Q: The target is a DUF4468 domain-containing protein from Bacteroidota, possibly a single domain of it.

Target sequence: MKTLITLLYFSLLLPVATAAQSKQKAEKDFVNQLNSILKNSSEHDHWLQTGTMTIDSAFAINKAGILSLTVRHTDDDSSFVRARMEAPINKIQRIAYDLYLILEYKTDEVTVFKSATNSNELIEDHKTNYLHIGAPWPEDMKHQEKLQKLLDKLLVFYKN

Starting minibinder: GKIVVTPEEVLELAKDKSEKGRGNRRRLMKQIEKAVKAADEEDEIVTVEWEYEDEDGEIYNLVLETSKKAAKKLAKSILMDLPLGQ

Computed backbone of the complex, before any changes:
């Protein structure tokens, strides 16, 4: 009796642990690709740039499933503003392109925080349904398709 | 024919959030970039010409004539007016 109950507990725990490891890998792969795009966009010299974008906090997913990043835009006179975006990973509808690579949502799930000029303090500014991945990006179907495939694998763990 | 537009009209047209709006913005921004890269001086007049698709699918040729400086400002304004920027 005790041996059968112990084996049942072990059998139930093993699939849960494997699923958690698979979810963690899918999240890591997705976040790594987001950060690759973010870094590349921050290093790309663009004809519209009159200043620089730098990364104060790279893309990360917290334990509550909230995806976040914080960027800094520094102008030619060394003045800066900061922007932070937070959004639930499990509500991303698709990867899109609209002058930027975008995480697109069905509803206004993205909370945008902004600083005043030359301030580090981030204050909630508005909500929106697009999360722009870094700076403006040339249209690039390969990066969009790869990111979409990684998203599809990740969202399996959230849809039911 | 060609339809001449002002920078203010272009900015308003660029606010369309539909899939056609995304296509129109993409075509516009490619032509602004081309015109800006070909111009040497900030006060040089550039001509930006692009195809615009309306809600019914009809294609128009829009023409903007403005300075290199104003074209760059327009492009920056379009980027700042997308859903993330205000």
């Amino acid at each position: 009796m005790k041996t059968l109950i112990t084996l049942l507990y072990f059998s139930l725990l093993l699939p849960v642990a494997t699923a958690a490891q698979s979810k963690q890998k899918a999240e890591k792969d997705f976040v790594n690709q987001l950060n690759s795009i973010l870094k590349n966009s921050s290093e790309h010299d663009h004809w519209l740039q009159t200043g620089t974008m730098t990364i104060d906090s790279a893309f990360a997913i917290n334990k509550a499933g909230i995806l976040s990043l914080t960027v800094r835009h520094t102008d030619d006179d060394s003045s800066f503003v900061r922007a932070r975006m937070e959004a639930p990973i499990n509500k991303i509808q698709r990867i899109a392109y609209d002058l930027y690579l975008i995480l697109e949502y069905k509803t206004d799930e993205v909370t945008v925080f902004k600083s005043a000029t030359n301030s580090n303090e981030l204050i909630e500014d508005h909500k929106t349904n697009y999360l722009h991945i870094g700076a403006p990006w040339p249209e690039d179907m390969k990066h969009q398709e790869k990111l979409q495939k990684l998203l599809d694998k990740l969202l399996v763990f959230y849809k039911n | 024919g060609k339809i001449v537009v002002t920078p203010e009209e272009v900015l308003e047209l660029a606010k369309d959030k539909s899939e056609k709006g995304r296509g129109n913005r993409r075509r516009l921004m490619k032509q602004i970039e081309k015109a800006v890269k070909a111009a040497d001086e900030e006060d040089e007049i550039v001509t930006v010409e692009w195809e615009y698709e309306d809600e019914d699918g009809e294609i128009y040729n829009l023409v903007l004539e403005t300075s290199k400086k104003a074209a760059k400002k327009l492009a920056k304004s379009i980027l700042m007016d997308l859903p993330l920027g205000q």

A: All structures and outcomes here are predictions, with no measured affinities behind them.

Q: What do R26I and Q86P do to the starting binder?

A: The predicted effect is positive, and this design becomes the template. In helix 2, Ile26 keeps arginine's packing against the target's Tyr97 but gives up the salt bridge to Glu139. Loop residue 86 goes from grazing the target's Lys114 to no steady contact. Binder Met29 gains the target's Trp47, while binder Leu84 loses Met85 and His132. Neither substitution can be credited alone.

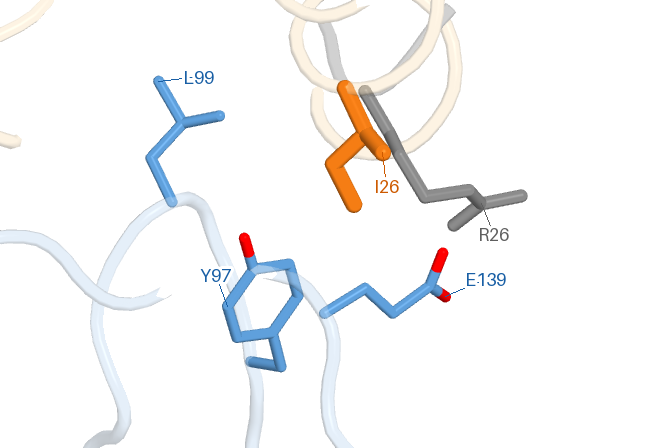
R26I beside the target's Tyr97, Leu99 and Glu139, with the old side chain gray, the new one orange and target residues blue. Only one of the repeated predictions is pictured each time, with dashes for its possible hydrogen bonds; a bond that most other predictions lack is treated as absent in the text.

Q: How does R25H fare?

A: The calculation strongly disfavors it. Arg25, in helix 2, forms a salt bridge with the target's Asp98, and with histidine no reliable binding arrangement emerges. A shorter, mostly neutral side chain probably cannot replace that pairing.

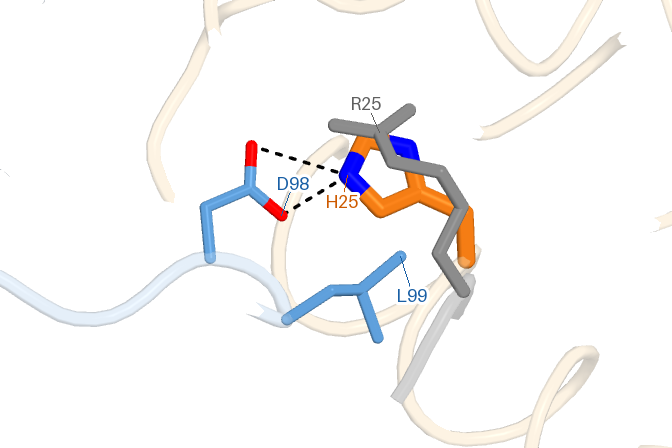
R25H with the target's Asp98 and Leu99.

Q: And L79T?

A: Its predicted effect is negative. Leu79, in helix 3, rests against the target's Leu99 and Pro136 and makes a backbone hydrogen bond to Tyr100. Threonine retains only Pro136, and seems too small and polar for this hydrophobic patch.

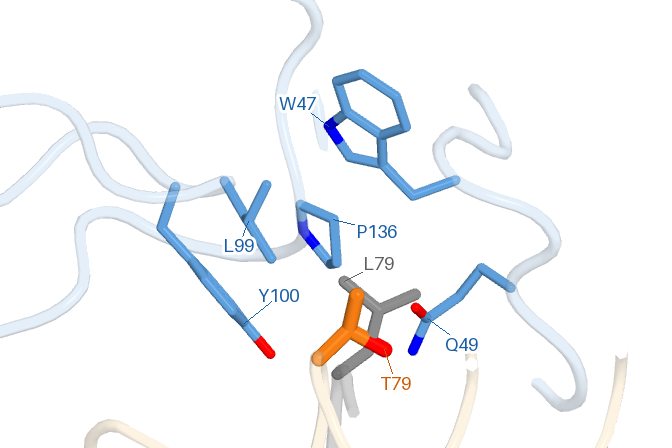
L79T among the target's Trp47, Leu99, Tyr100 and Pro136.

Q: What happens with R25E?

A: The predicted effect is strongly negative. The salt bridge to the target's Asp98 disappears, plausibly replaced by repulsion. The binder shifts, its residues 19, 22 and 26 losing contacts with the target's Arg94, Asp98 and Tyr97 respectively, while its Lys72 picks up Thr50.

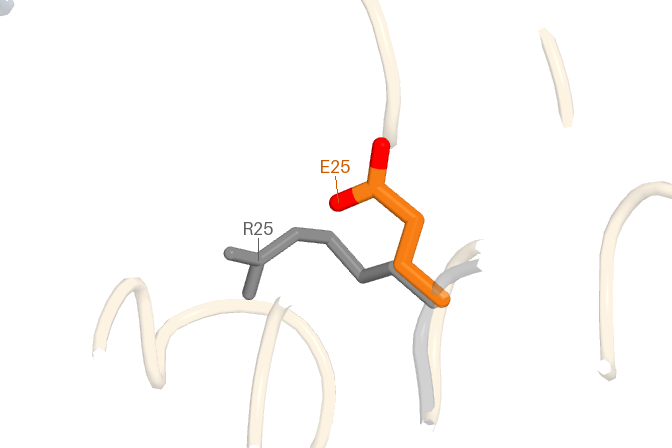
R25E, with the old binder overlaid on the new pose and no target residue near enough to draw.

Q: What about I78W?

A: It is heavily disfavored by the calculation. Either side chain at this helix 3 position only brushes the target's Leu99, and binder Leu84 gains Tyr130. The contacts do not explain the result.

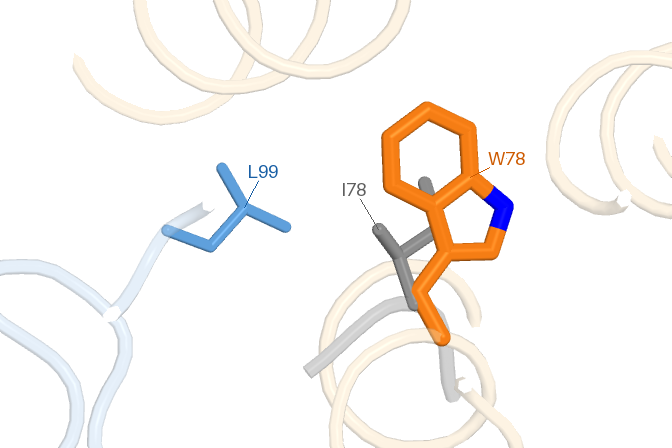
I78W near the target's Leu99.

Q: How do K30Y and L79I do together?

A: The calculation disfavors them. In helix 2, Tyr30 loses lysine's salt bridge to the target's Glu139. Ile79, like threonine, keeps the target's Pro136 but loses Leu99 and the Tyr100 hydrogen bond, although binder Leu84 regains His132. Either substitution could be responsible, but the contacts suggest that hydrophobicity alone is not enough at 79.

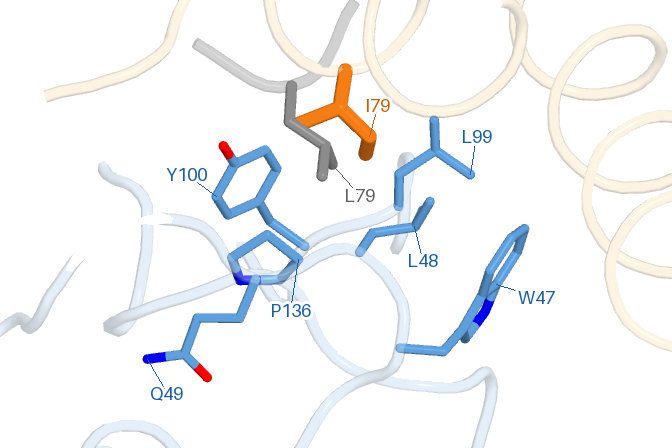
L79I among the target's Trp47, Leu99, Tyr100 and Pro136.

Q: What does L79F give?

A: A large negative predicted effect. Phenylalanine touches the target's Leu48, Leu99, Tyr100 and Pro136, and binder Glu33 gains a hydrogen bond to Trp47. Yet the backbone hydrogen bond to the target's Tyr100 is gone. The ring may keep the helix from seating as it does with leucine.

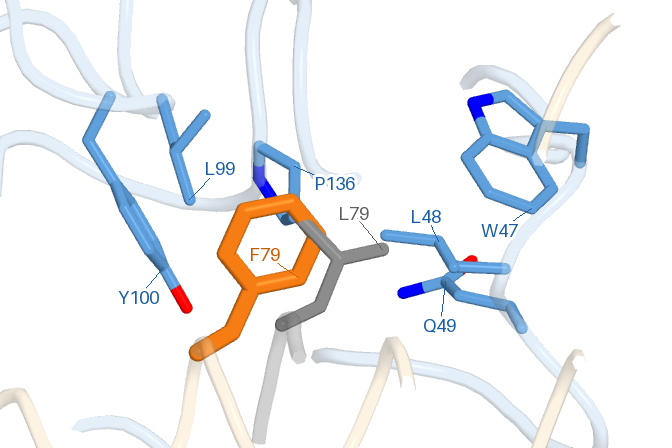
L79F with the target's Leu48, Leu99, Tyr100 and Pro136.

Q: And R25N?

A: It is strongly disfavored by the calculation. Neutral asparagine only skims the target's Asp98 and Leu99, with no salt bridge. The binder moves, and its Arg22, Met29 and Lys30 lose the target's Tyr130, Trp47 and Glu139 respectively. Arginine's reach and charge appear to hold helix 2 in place.

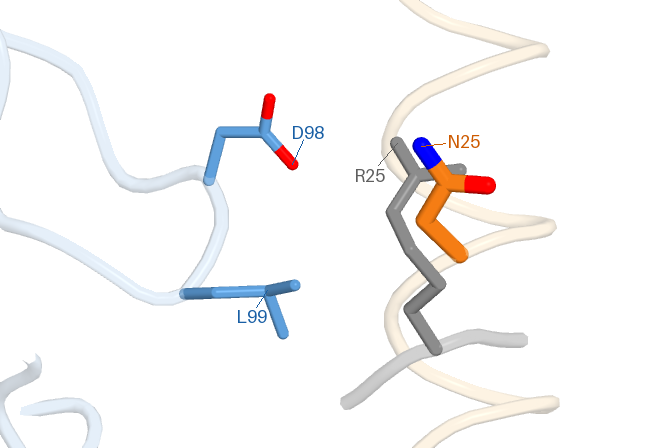
R25N beside the target's Asp98 and Leu99.

Q: What comes of P83V?

A: The calculation favors it, making this the template. Pro83, in helix 3, has no steady target contact, whereas valine nestles against the target's Tyr100 and His132. That nonpolar packing on two rings probably outweighs the contact lost between binder Ala75 and the target's Leu48.

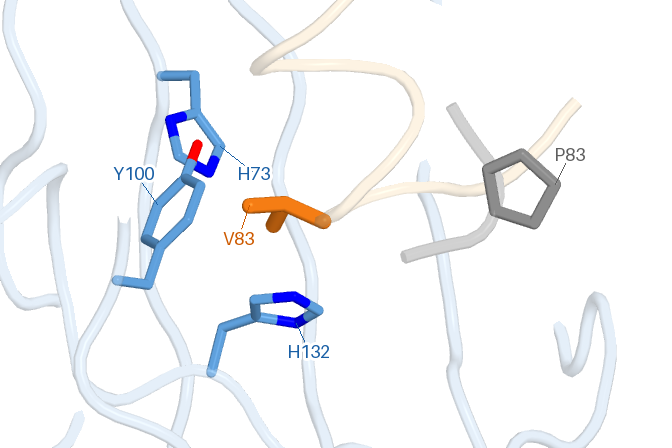
P83V with the target's His73, Tyr100 and His132, the old binder overlaid on the new pose.

Q: How about R22S with R25F?

A: Their predicted effect is sharply negative. Arg22, in helix 2, lies against the target's Asp98, pairs with Glu104 and hydrogen-bonds to Tyr130, though it sits near the like-charged Arg94. Serine merely grazes Asp98. Phe25 keeps the target's Leu99 but loses the Asp98 salt bridge. Binder Lys17 and Glu19 also lose bonds, and gains elsewhere do not compensate. The substitutions cannot be separated, though the result matches the other replacements of Arg25.

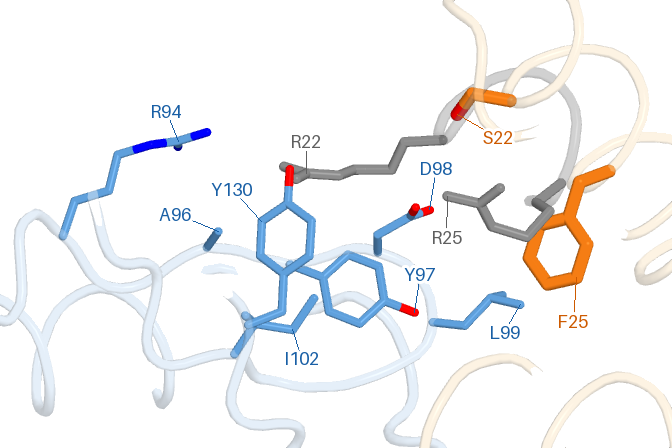
R22S and R25F with the target's Arg94, Asp98, Leu99 and Tyr130.

Q: What does L82V do?

A: It is disfavored by the calculation. This helix 3 position keeps its packing on the target's Tyr100 and its backbone hydrogen bond to His132, but valine leans on His132 in place of Leu99. Leucine's longer reach may suit the site better.

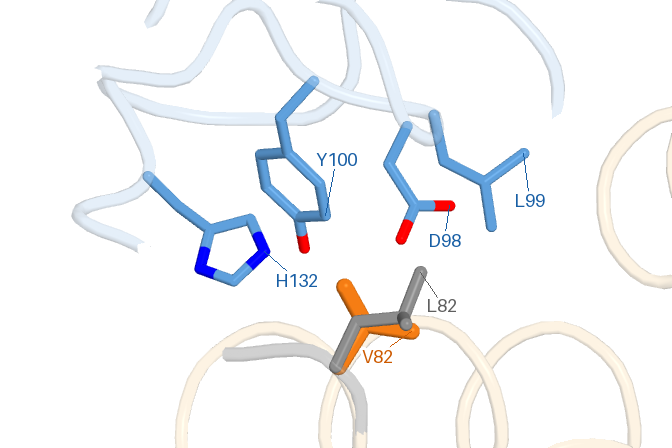
L82V with the target's Leu99, Tyr100 and His132.

Q: And E19A combined with R22W?

A: The predicted effect is positive, so both enter the template. In helix 2, Ala19 gives up a salt bridge to the target's Arg94 but also removes a negative charge near Glu104. Trp22 trades arginine's polar bonds for packing across the target's Ala96, Asp98, Glu104 and Tyr130, and ends the like-charge encounter with Arg94. Binder Lys30 and Glu33 gain the target's Trp47 and Leu48 respectively, while binder Leu82 loses Leu99. Broad ring packing and less repulsion may both help, but neither substitution is tested alone.

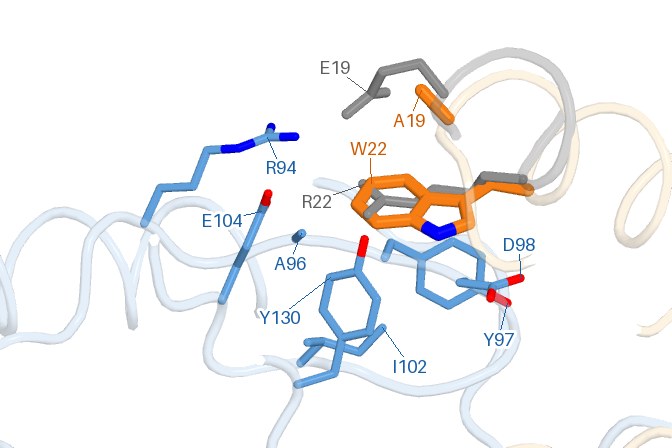
R22W and E19A with the target's Arg94, Ala96, Asp98, Glu104 and Tyr130.

Q: What is the result of E33K and M80E?

A: The calculation strongly disfavors the pair. In helix 2, Lys33 keeps the target's Leu48 but exchanges Trp47 packing for a hydrogen bond to the His46 backbone. In helix 3, Glu80 loses methionine's contact with the target's His73. Either loss of packing could matter.

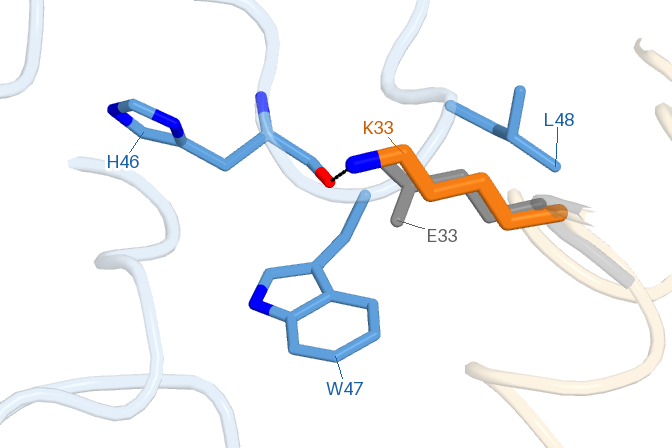
E33K with the target's His46, Trp47 and Leu48.

Q: What about I32L and V83G?

A: The predicted effect is large and negative. Binder residue 32, in helix 2, hardly reaches the target's Leu48 either way. Glycine at 83 all but abandons the target's Tyr100 and His132. Binder Leu79 and Leu84 also lose packing, though Trp22 and Leu82 gain contacts. Removing valine's side chain is the likelier cause, but it is not isolated.

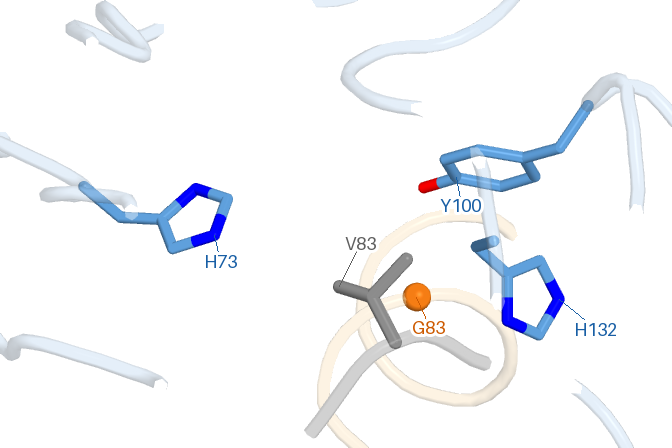
V83G with the target's His73, Tyr100 and His132.

Q: How do I26L and E33Q fare?

A: The predicted effect is about neutral, and the template stays. Leu26 touches the target's Trp47 instead of Tyr97 and Leu99. Gln33 keeps glutamate's packing on the target's Trp47 and Leu48, suggesting that shape matters more than charge there.

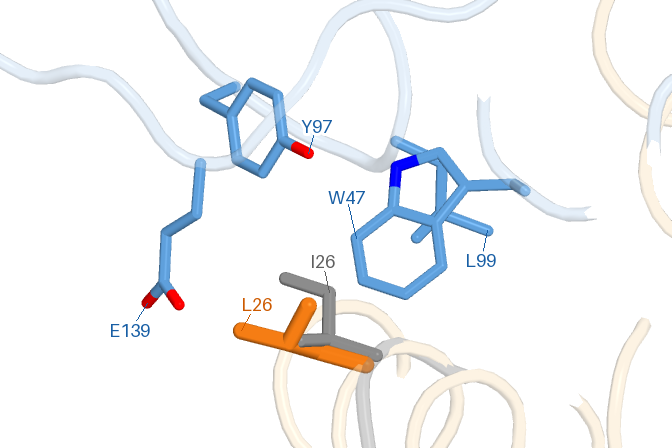
I26L with the target's Trp47, Tyr97 and Leu99.

Q: And K30R with E33D?

A: They are disfavored by the calculation. Arg30 preserves the salt bridge to the target's Glu139, and the shorter Asp33 still meets Leu48, but both lose the target's Trp47. Since both charges are conserved, uncovering that ring is a plausible explanation.

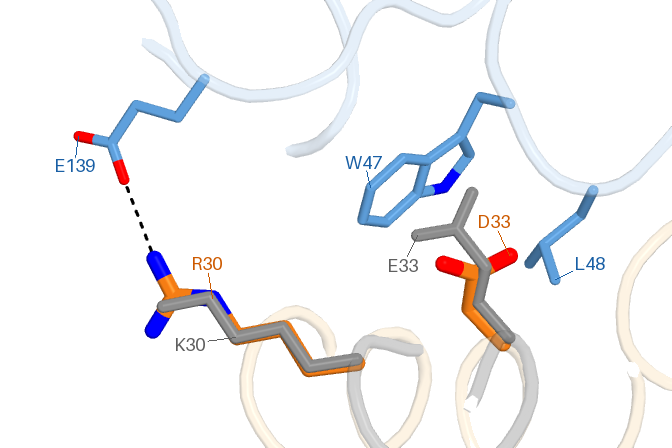
K30R and E33D with the target's Trp47, Leu48 and Glu139.

Q: What happens with L79Y?

A: Its predicted effect is strongly negative. In this template, Leu79 packs against the target's Trp47, Leu99, Tyr100 and Pro136. Tyrosine keeps only Tyr100, without the backbone hydrogen bond. Along helix 2, binder residues 32, 36 and 37 gain the target's Trp47, while 26 and 30 lose contacts. As with phenylalanine, the ring seems to fit poorly.

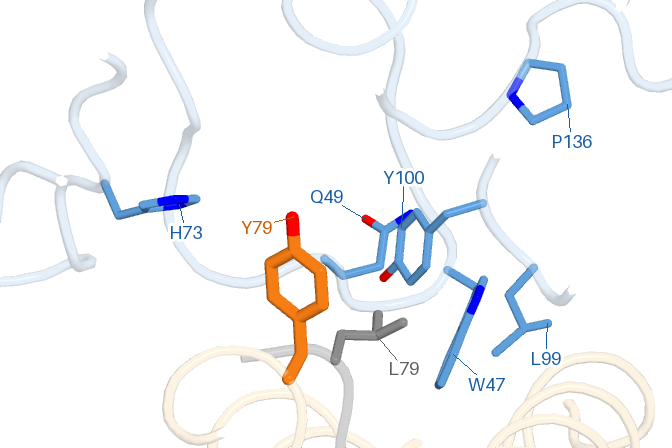
L79Y among the target's Trp47, Leu99, Tyr100 and Pro136.

Q: What do V36I and L79P give?

A: The calculation heavily disfavors them, and finds no trustworthy arrangement of the complex. In the template, Val36 in helix 2 touches the target's Leu48. Proline at 79 removes leucine's packing surface and could distort helix 3, making it the likelier cause, though V36I may contribute.

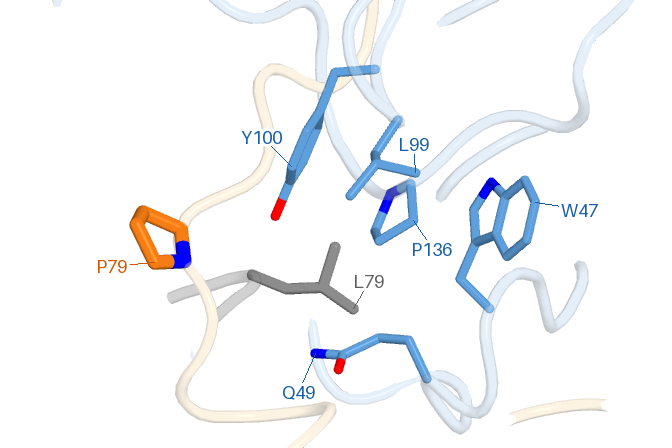
L79P with the target's Trp47, Leu99, Tyr100 and Pro136, the variant overlaid on the earlier design's pose.

Q: Which design comes out best?

A: The template carrying E19A, R22W, R26I, P83V and Q86P. The calculation favors it far above the start and models its interface confidently.

Its sequence: GKIVVTPEEVLELAKDKSAKGWGNRIRLMKQIEKAVKAADEEDEIVTVEWEYEDEDGEIYNLVLETSKKAAKKLAKSILMDLVLGP

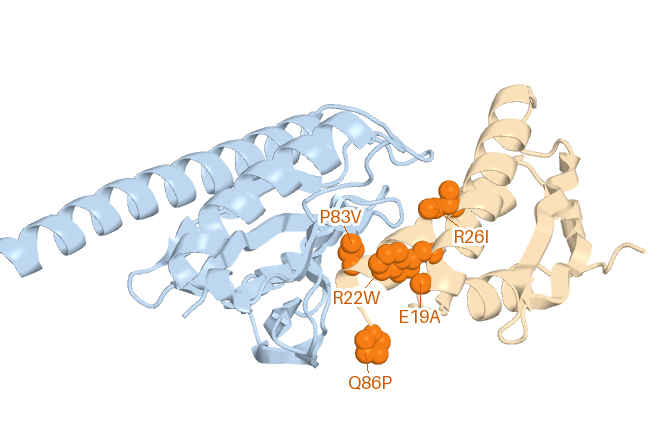
The whole final complex, with the target pale blue, the binder pale orange and side chains that differ from the start as orange spheres.

Q: What does this target want from a binder?

A: The predictions favor two binder anchors: Arg25, paired with the target's Asp98, and Leu79, fitted among Trp47, Leu99, Tyr100 and Pro136 with a backbone hydrogen bond to Tyr100. Every design replacing either is disfavored.

Around them, the calculation prefers nonpolar packing from the binder: valine at 83 against the target's Tyr100 and His132, leucine at 82, an aliphatic residue at 26, and tryptophan at 22, accompanied by Ala19, over the target's Ala96, Asp98, Glu104 and Tyr130. Binder Met29, Lys30 and glutamate or glutamine at 33 cover the target's Trp47, with Lys30 also pairing with Glu139.

The predictions argue against losing the positive charge at binder position 25, placing rings or beta-branched residues at 79, or putting tryptophan at 78. Less certainly, since these changes come in pairs, they discourage glycine at 83 and substitutions that uncover the target's Trp47.